Client: Which surface does my nanobody cover on its target, a GntR-family transcriptional regulator from Bacillota?

The target sequence is: MEILISYQSKDPIYIQIVSQIKKLVLDGKLKHGDSIPAMRSLAKDLNVSVITVQKAYEILRDEGFLNTVVGKGTFVEMPEMHDLKINQKANLITKIDETIKFAYINGFNSDEFLDLVNLQVKLFDDMRKEK

The starting nanobody is: QVQLVESGGGSVQAGGSLRLSCAASGYAISDLNIGWFRQAPGKEREGVAALDNEIGIIYYADSVKGRFTVSLDNAKNTVYLQMNSLKPEDTALYYCAAFSVESDKDVVGDDFDYWGQGTQVTVSA

Folding the sequences together gives this model.
């Protein structure tokens, strides 16, 4: 399992760990029942605190991506896709609300905001296709 | 050498409660990571709860979450497992296990170094 920590990212280290493990599970590179490294082992490999890894694993367990079996280890669990979207929808709405408020406070109207969103989605989709 | 002695087992009806004790000697309980394990006849031993004393986190098996609670009494050098809302499937021989917080081991993924002899818990329907 390869996780890359960026100290120049705005995301906290534990969020970077969460995001990369989620991606590996959703991409099928980590499968249901696969063993995940012990917290202290991963902390050593990444040169981060055990508490940072513990927090990442806790979030992943709460979201249904990991299951911990006391005395045996931590394992990948594959949440049902529609349950995953339901749990993440509220988070997405919150981020959209924050972005709308920023836009309106800085003088963008609804039409200007929506045009920017459409443009950025198109640019992001075009960049994904050039891979 | 660390020695662990469990006590507090017994027979109880479903819905009842028991509190298991694990008294440690040879080491301060605050310097140990502690696990509770159980083994029912014909089954593999399974982890029930584990305390990582270094970072202050307690893990529980899904089957006991909300019913079992781990606590410490440093003055008595003892860890407790409070078992509430007991079910017949909780019937097992319960073990206390430990290793030093100074080791590079995790309570969820590594073997425990010291084991008690076990105390029997029997829950009748």
């Amino acid at each position: 399992m390869e996780i890359l920590i960026s100290y120049q990212s705005k995301d906290p280290i534990y969020i970077q760990i969460v995001s990369q493990i989620k991606k590996l599970v959703l991409d099928g590179k980590l499968k249901h029942g696969d063993s995940i490294p012990a917290m202290r082992s991963l902390a050593k490999d990444l040169n981060v605190s055990v508490i940072t890894v513990q927090k990442a694993y806790e979030i992943l367990r709460d979201e249904g991506f990991l299951n911990t079996v006391v005395g045996k280890g931590t394992f990948v669990e594959m949440p049902e896709m529609h349950d995953l979207k339901i749990n993440q929808k509220a988070n997405l709405i919150t981020k959209i609300d924050e972005t709308i408020k920023f836009a309106y406070i800085n003088g963008f109207n609804s039409d200007e905001f929506l045009d920017l969103v459409n443009l950025q989605v198109k640019l992001f989709d075009d960049m994904r296709k050039e891979k | 050498q660390v020695q662990l002695v469990e006590s507090g087992g017994g027979s109880v009806q479903a819905g009842g409660s028991l509190r298991l004790s694990c008294a440690a000697s040879g080491y301060a309980i605050s310097d140990l990571n502690i696990g509770w394990f159980r083994q029912a006849p014909g089954k593999e031993r399974e982890g029930v709860a584990a305390l990582d004393n270094e970072i202050g986190i307690i893990y529980y098996a899904d089957s006991v979450k909300g019913r079992f609670t781990v606590s410490l009494d440093n003055a008595k050098n003892t860890v407790y497992l409070q078992m509430n809302s007991l079910k017949p499937e909780d019937t097992a021989l319960y073990y206390c296990a430990a290793f030093s917080v100074e080791s590079d081991k995790d309570v969820v993924g590594d073997d425990f170094d010291y084991w008690g002899q076990g105390t029997q818990v029997t829950v009748s329907a």

Consultant: It covers a helical patch including the target's Met39, Arg40, Lys44 and Val50, plus the strands and turn from Thr68 to Thr74. Numbering is sequential along each chain, with no antibody scheme. Every structure and outcome here is predicted, and none is measured.

Client: The binder's CDR2 Tyr59 grazes the target's Met39, Gln54, Arg61 and Val70. True or false: Y59R would cost some binding.

Consultant: True, binding is predicted to fall. The new arginine sits near the target's Arg61, so repulsion is a likely cause. The binder's Glu44 also loses its salt bridge to target Lys72.

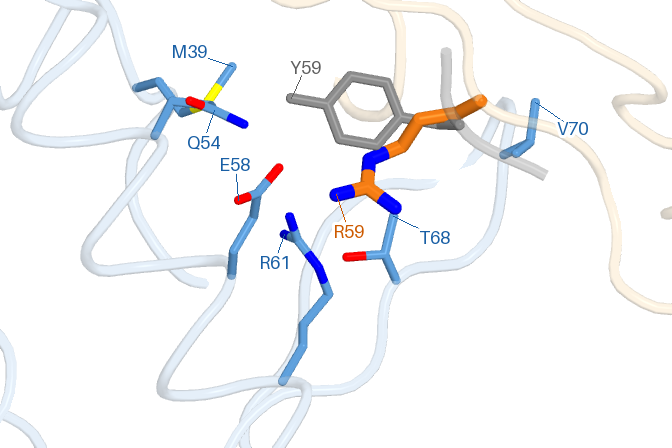
Y59R is shown with the old side chain gray, the new one orange, and target residues, including Met39 and Arg61, blue. Only one of the repeated predictions is pictured each time, with dashes for its possible hydrogen bonds; a bond that most other predictions lack is treated as absent in the text.

Client: Also in CDR2, Asp52 forms a salt bridge with the target's Arg40. In which direction does D52K+Y59L push binding?

Consultant: Sharply downward in the prediction, with no reliable bound arrangement. Lysine may repel Arg40, but the two substitutions cannot be separated.

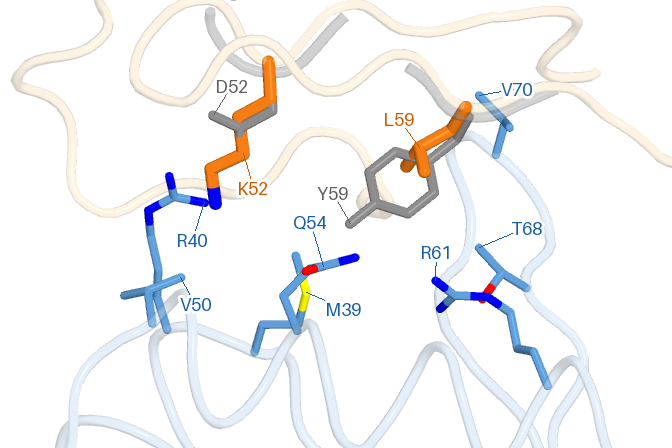
D52K+Y59L is laid onto the earlier pose, near target Met39, Arg40 and Arg61.

Client: Gly109 in CDR3 lightly contacts the target's Lys72 and Gly73. Is G109L affinity-enhancing, affinity-reducing or neutral?

Consultant: Strongly affinity-reducing, as modelled. The binder has no dependable placement, so contacts cannot explain the loss.

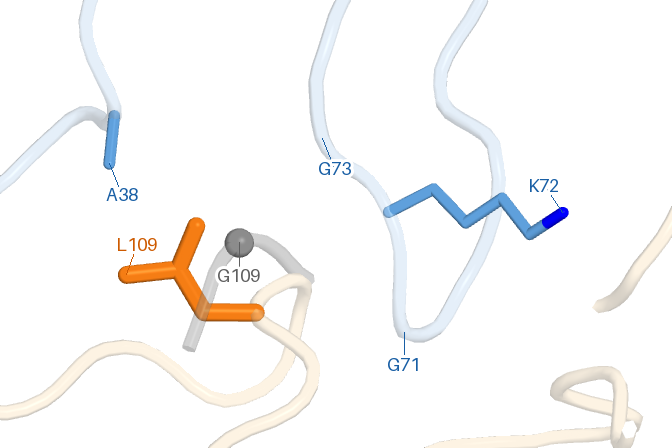
G109L is shown with target Ala38, Gly71, Lys72 and Gly73.

Client: Would G109R, at that same glycine, make a stronger or weaker candidate?

Consultant: Stronger, the prediction suggests, and it becomes the best design so far. Arg109 only brushes the target's Ser35 and Gly71 to Gly73, while binder Val108 gains packing against target Gly73. That may help, but the Glu44 salt bridge goes, as do hydrogen bonds from binder Asp106 to the target's backbone, so the gain is not clearly explained.

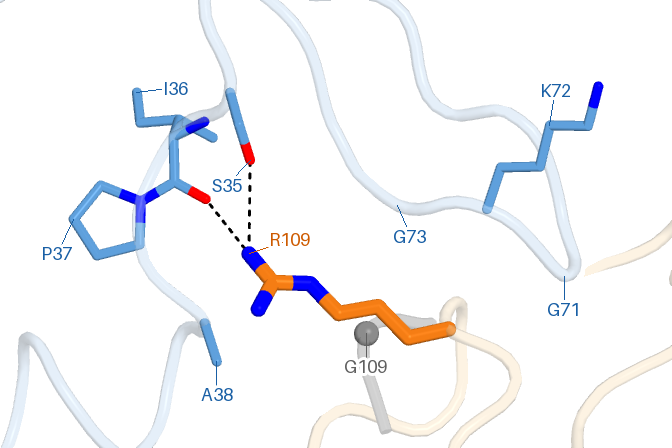
G109R is shown with target Ser35 and Gly71 to Gly73.

Client: With Arg109 carried forward, is N33D+V101L expected to increase affinity? Asn33 in CDR1 and Val101 in CDR3 both skim the target's Arg40.

Consultant: No, a large decrease is expected. No convincing complex emerges, and this step alone cannot assign blame.

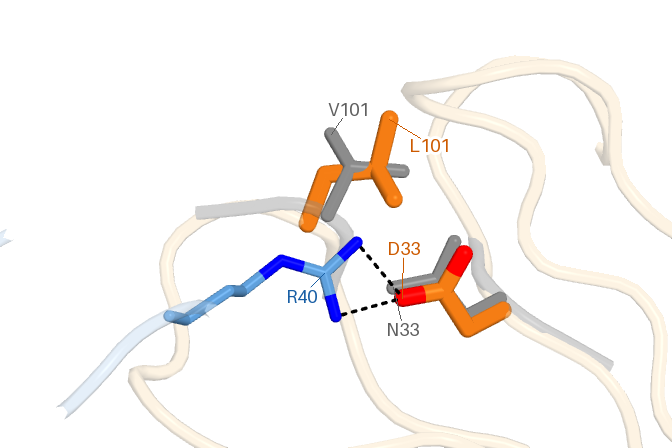
N33D+V101L is shown with target Arg40.

Client: True or false: N33D alone, beside that same arginine, would cost binding.

Consultant: True, and the predicted loss is large. Yet Asp33 forms a salt bridge with target Arg40, and the binder's Val101 and Asp110 gain hydrogen bonds. These contacts do not explain the result: an added charge pair guarantees nothing.

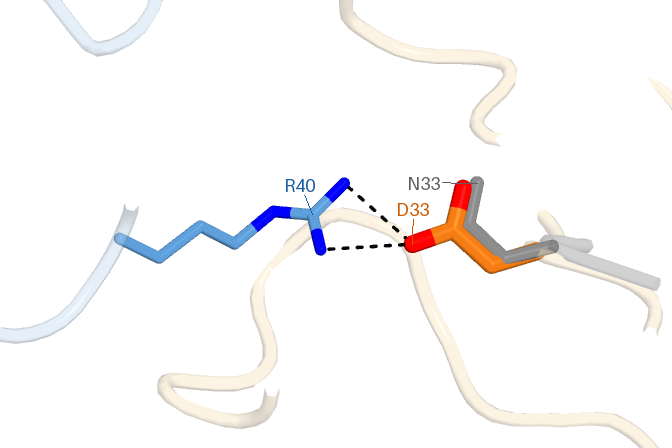
N33D is shown beside target Arg40.

Client: In CDR3, Asp106 rests against the target's Ala38, and Arg109 brushes the target's turn. Which way does D106N+R109G move binding?

Consultant: Far downward, by prediction, leaving no trustworthy complex. This step undoes the earlier helpful substitution and removes a negative charge near target Arg40; both may matter.

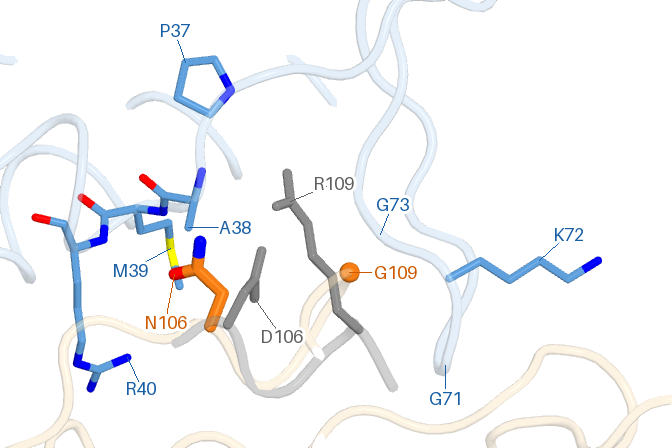
D106N+R109G is laid onto the earlier pose, near target Ala38, Arg40 and Lys72.

Client: CDR3's Lys105 just reaches the target's Arg40, and its Asp110 just reaches target Gly71. How would you classify K105D+D110Y?

Consultant: As affinity-reducing in the prediction. Asp105 still only grazes Arg40, and Tyr110 makes a backbone hydrogen bond with Gly71. Such a bond needs no particular side chain, and the cause of the loss is unclear.

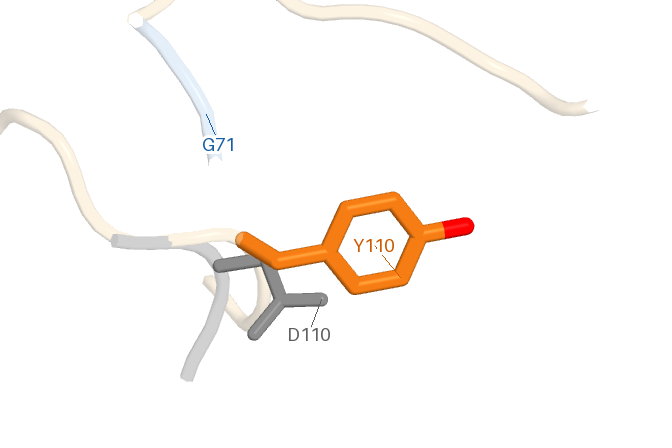
The D110Y substitution is shown with target Gly71.

Client: The binder's Asp52 and Glu54 both form salt bridges with target Arg40, and Glu54 also leans on it. Is D52Q+E54R a stronger or weaker candidate?

Consultant: Much weaker, it seems from the prediction, with no settled placement. Removing both acids and putting a positive charge near Arg40 probably turns attraction into repulsion.

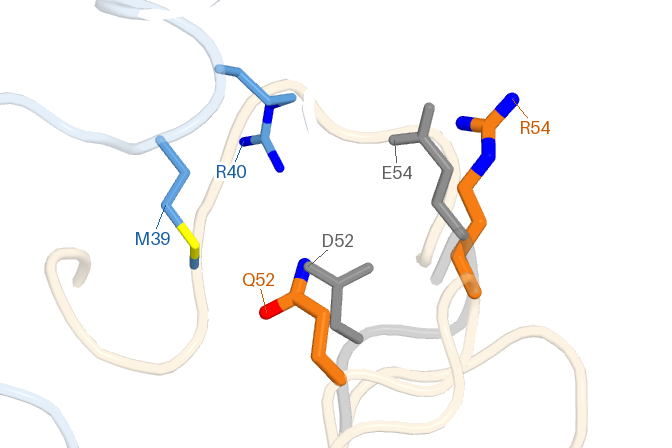
D52Q+E54R is shown with target Met39 and Arg40.

Client: Is D52L+V108L expected to increase affinity? Asp52 has that salt bridge, while CDR3's Val108 lies against target Thr68 and Gly73 and bonds backbone to backbone with Gly71 to Gly73.

Consultant: Yes, a large increase is expected, making this the best design so far. Leu52 packs against target Met39, and Leu108 keeps the Thr68 contact and backbone bonds. The binder's Tyr59 now settles against Met39 too, its Glu54 meets target Val50, and its Glu102 gains a backbone hydrogen bond with Arg40. Better hydrophobic packing around the methionine plausibly outweighs the lost salt bridge, though neither substitution can take sole credit.

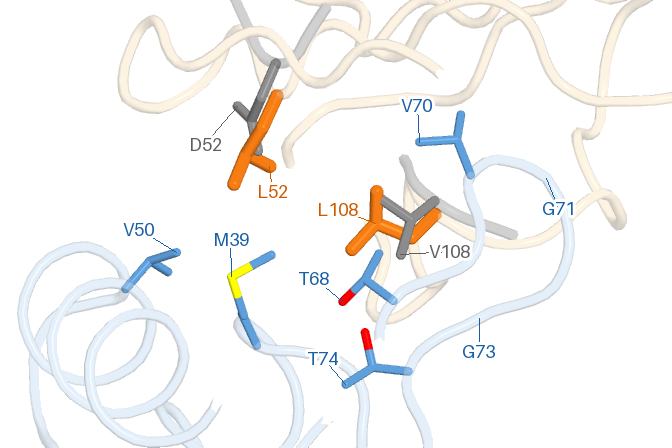
D52L+V108L is shown with target Met39, Val50, Thr68 and Gly73.

Client: Both leucines are carried forward, then. True or false: V101E+L108V would cost binding, given Val101's faint contact with target Arg40 and Leu108's hold on the turn.

Consultant: True, heavily so in the prediction, and no reliable complex remains. The shorter valine may fit less well, or glutamate may disturb CDR3; neither is isolated.

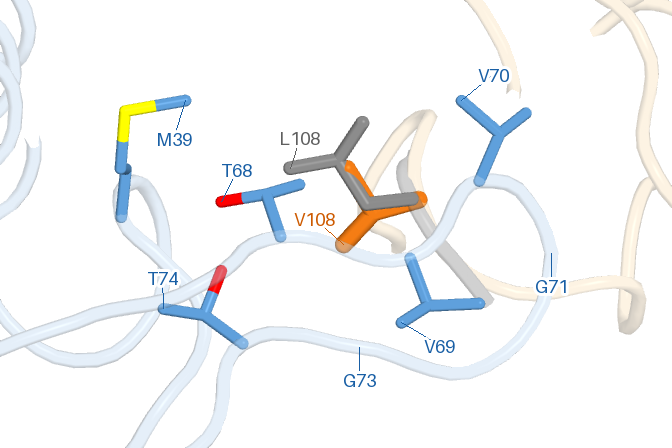
The L108V substitution is shown with target Met39, Thr68 and Gly73.

Client: Asp104 in CDR3 lies against the target's Lys44 and forms a salt bridge with it. Where does D104G push binding?

Consultant: Steeply downward, as computed, with no dependable placement. Glycine removes the charge pair and may also loosen the loop.

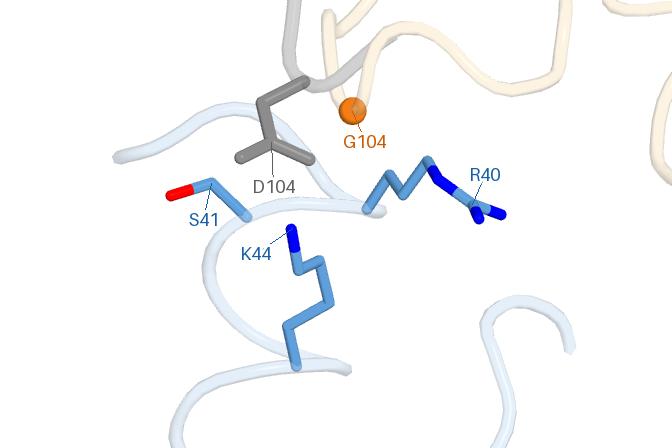
D104G is laid onto the earlier pose, near target Arg40, Ser41 and Lys44.

Client: The binder's Asp106 still rests on target Ala38. Does D106R enhance affinity, reduce it or leave it alone?

Consultant: It is predicted to reduce it greatly, with no credible bound arrangement. A long, positive side chain probably suits neither the space nor the nearby target Arg40.

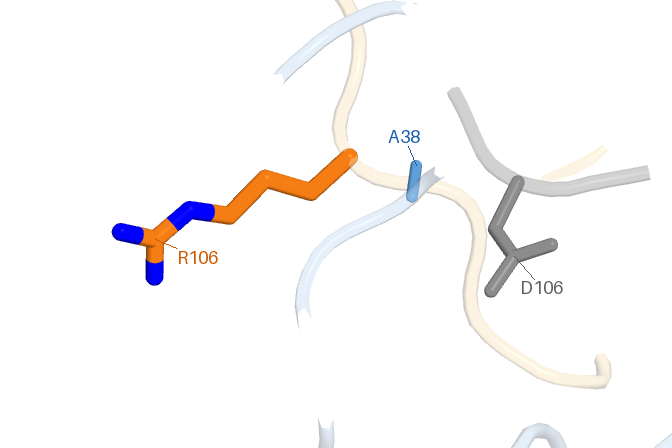
D106R is laid onto the earlier pose, beside target Ala38.

Client: In CDR3, Ser103 skims target Arg40 and Asp110 skims target Gly71. Would S103Y+D110L be stronger or weaker?

Consultant: Far weaker, the prediction suggests, and its placement is uncertain. Larger, more hydrophobic residues might reshape the loop, but such light contacts explain little.

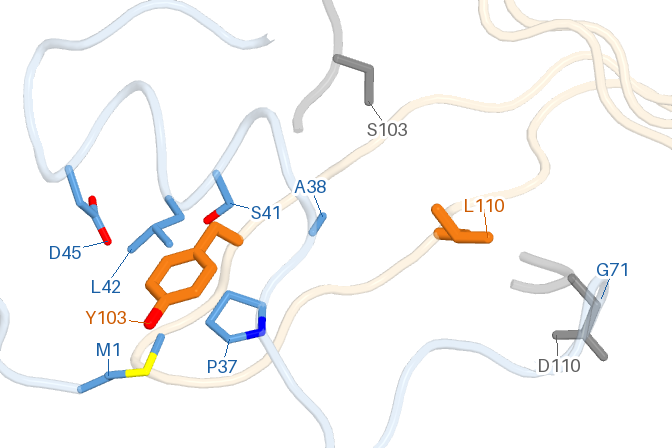
S103Y+D110L is laid onto the earlier pose, near target Ala38, Ser41 and Gly71.

Client: The binder's Tyr59 now packs against target Met39. Should Y59P increase affinity?

Consultant: No, a large decrease is expected, without a convincing complex. Proline removes the aromatic ring and a backbone hydrogen-bond donor, so both packing and local structure may suffer.

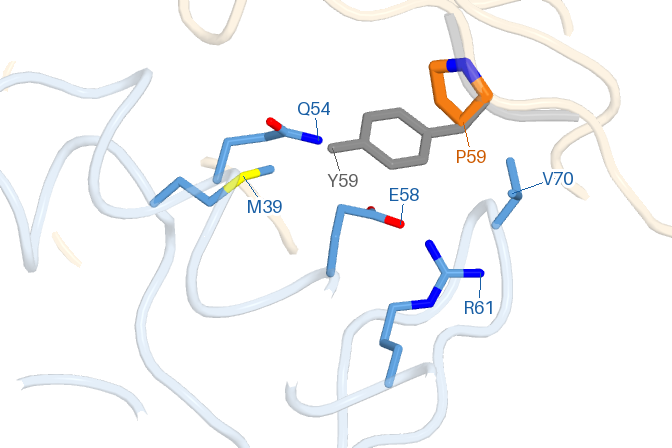
Y59P is laid onto the earlier pose, near target Met39, Gln54 and Arg61.

Client: The binder's Arg109 now lies against target Lys72. True or false: R109W would cost binding.

Consultant: True, a large loss is predicted, with no reliable placement. Since leucine also fares badly here, this position seems to dislike bulky hydrophobic groups.

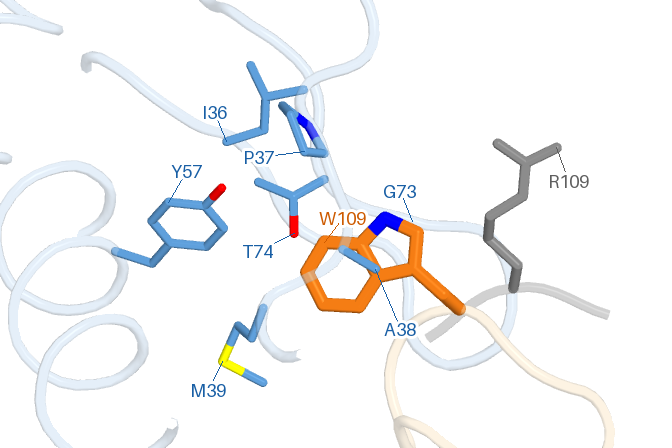
R109W is shown with target Ile36 to Met39, Tyr57 and Gly73.

Client: Which design is best overall?

Consultant: The one carrying D52L+V108L+G109R, predicted to bind far better than the start.

Its sequence is: QVQLVESGGGSVQAGGSLRLSCAASGYAISDLNIGWFRQAPGKEREGVAALLNEIGIIYYADSVKGRFTVSLDNAKNTVYLQMNSLKPEDTALYYCAAFSVESDKDVLRDDFDYWGQGTQVTVSA

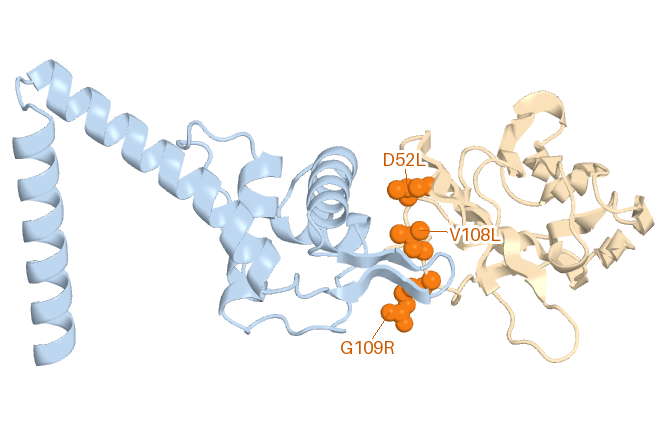
The whole final complex is shown with the target pale blue, the binder pale orange, and the side chains changed by D52L+V108L+G109R as orange spheres.

Client: What does this target want from a binder?

Consultant: The predictions favor hydrophobic packing flanked by acids. In CDR2, Leu52 and Tyr59 cover the target's Met39, and Ile55 covers its Val50, Ile51 and Gln54. The binder's Glu54 and Asp104 pair with target Arg40 and Lys44, while its Asp106 fits against target Ala38. At the target's turn, they favor the binder's Leu108 with its backbone hydrogen bonds, though its benefit is seen only alongside Leu52. The binder's Arg109 and framework Phe37 complete that contact.

They disfavor positive residues facing the target's Arg40 or Arg61, bulky hydrophobic groups at binder position 109, proline at 59 and glycine at 104. Nor do they favor adding acids indiscriminately: aspartate at 33 makes a salt bridge and is still predicted to bind far worse.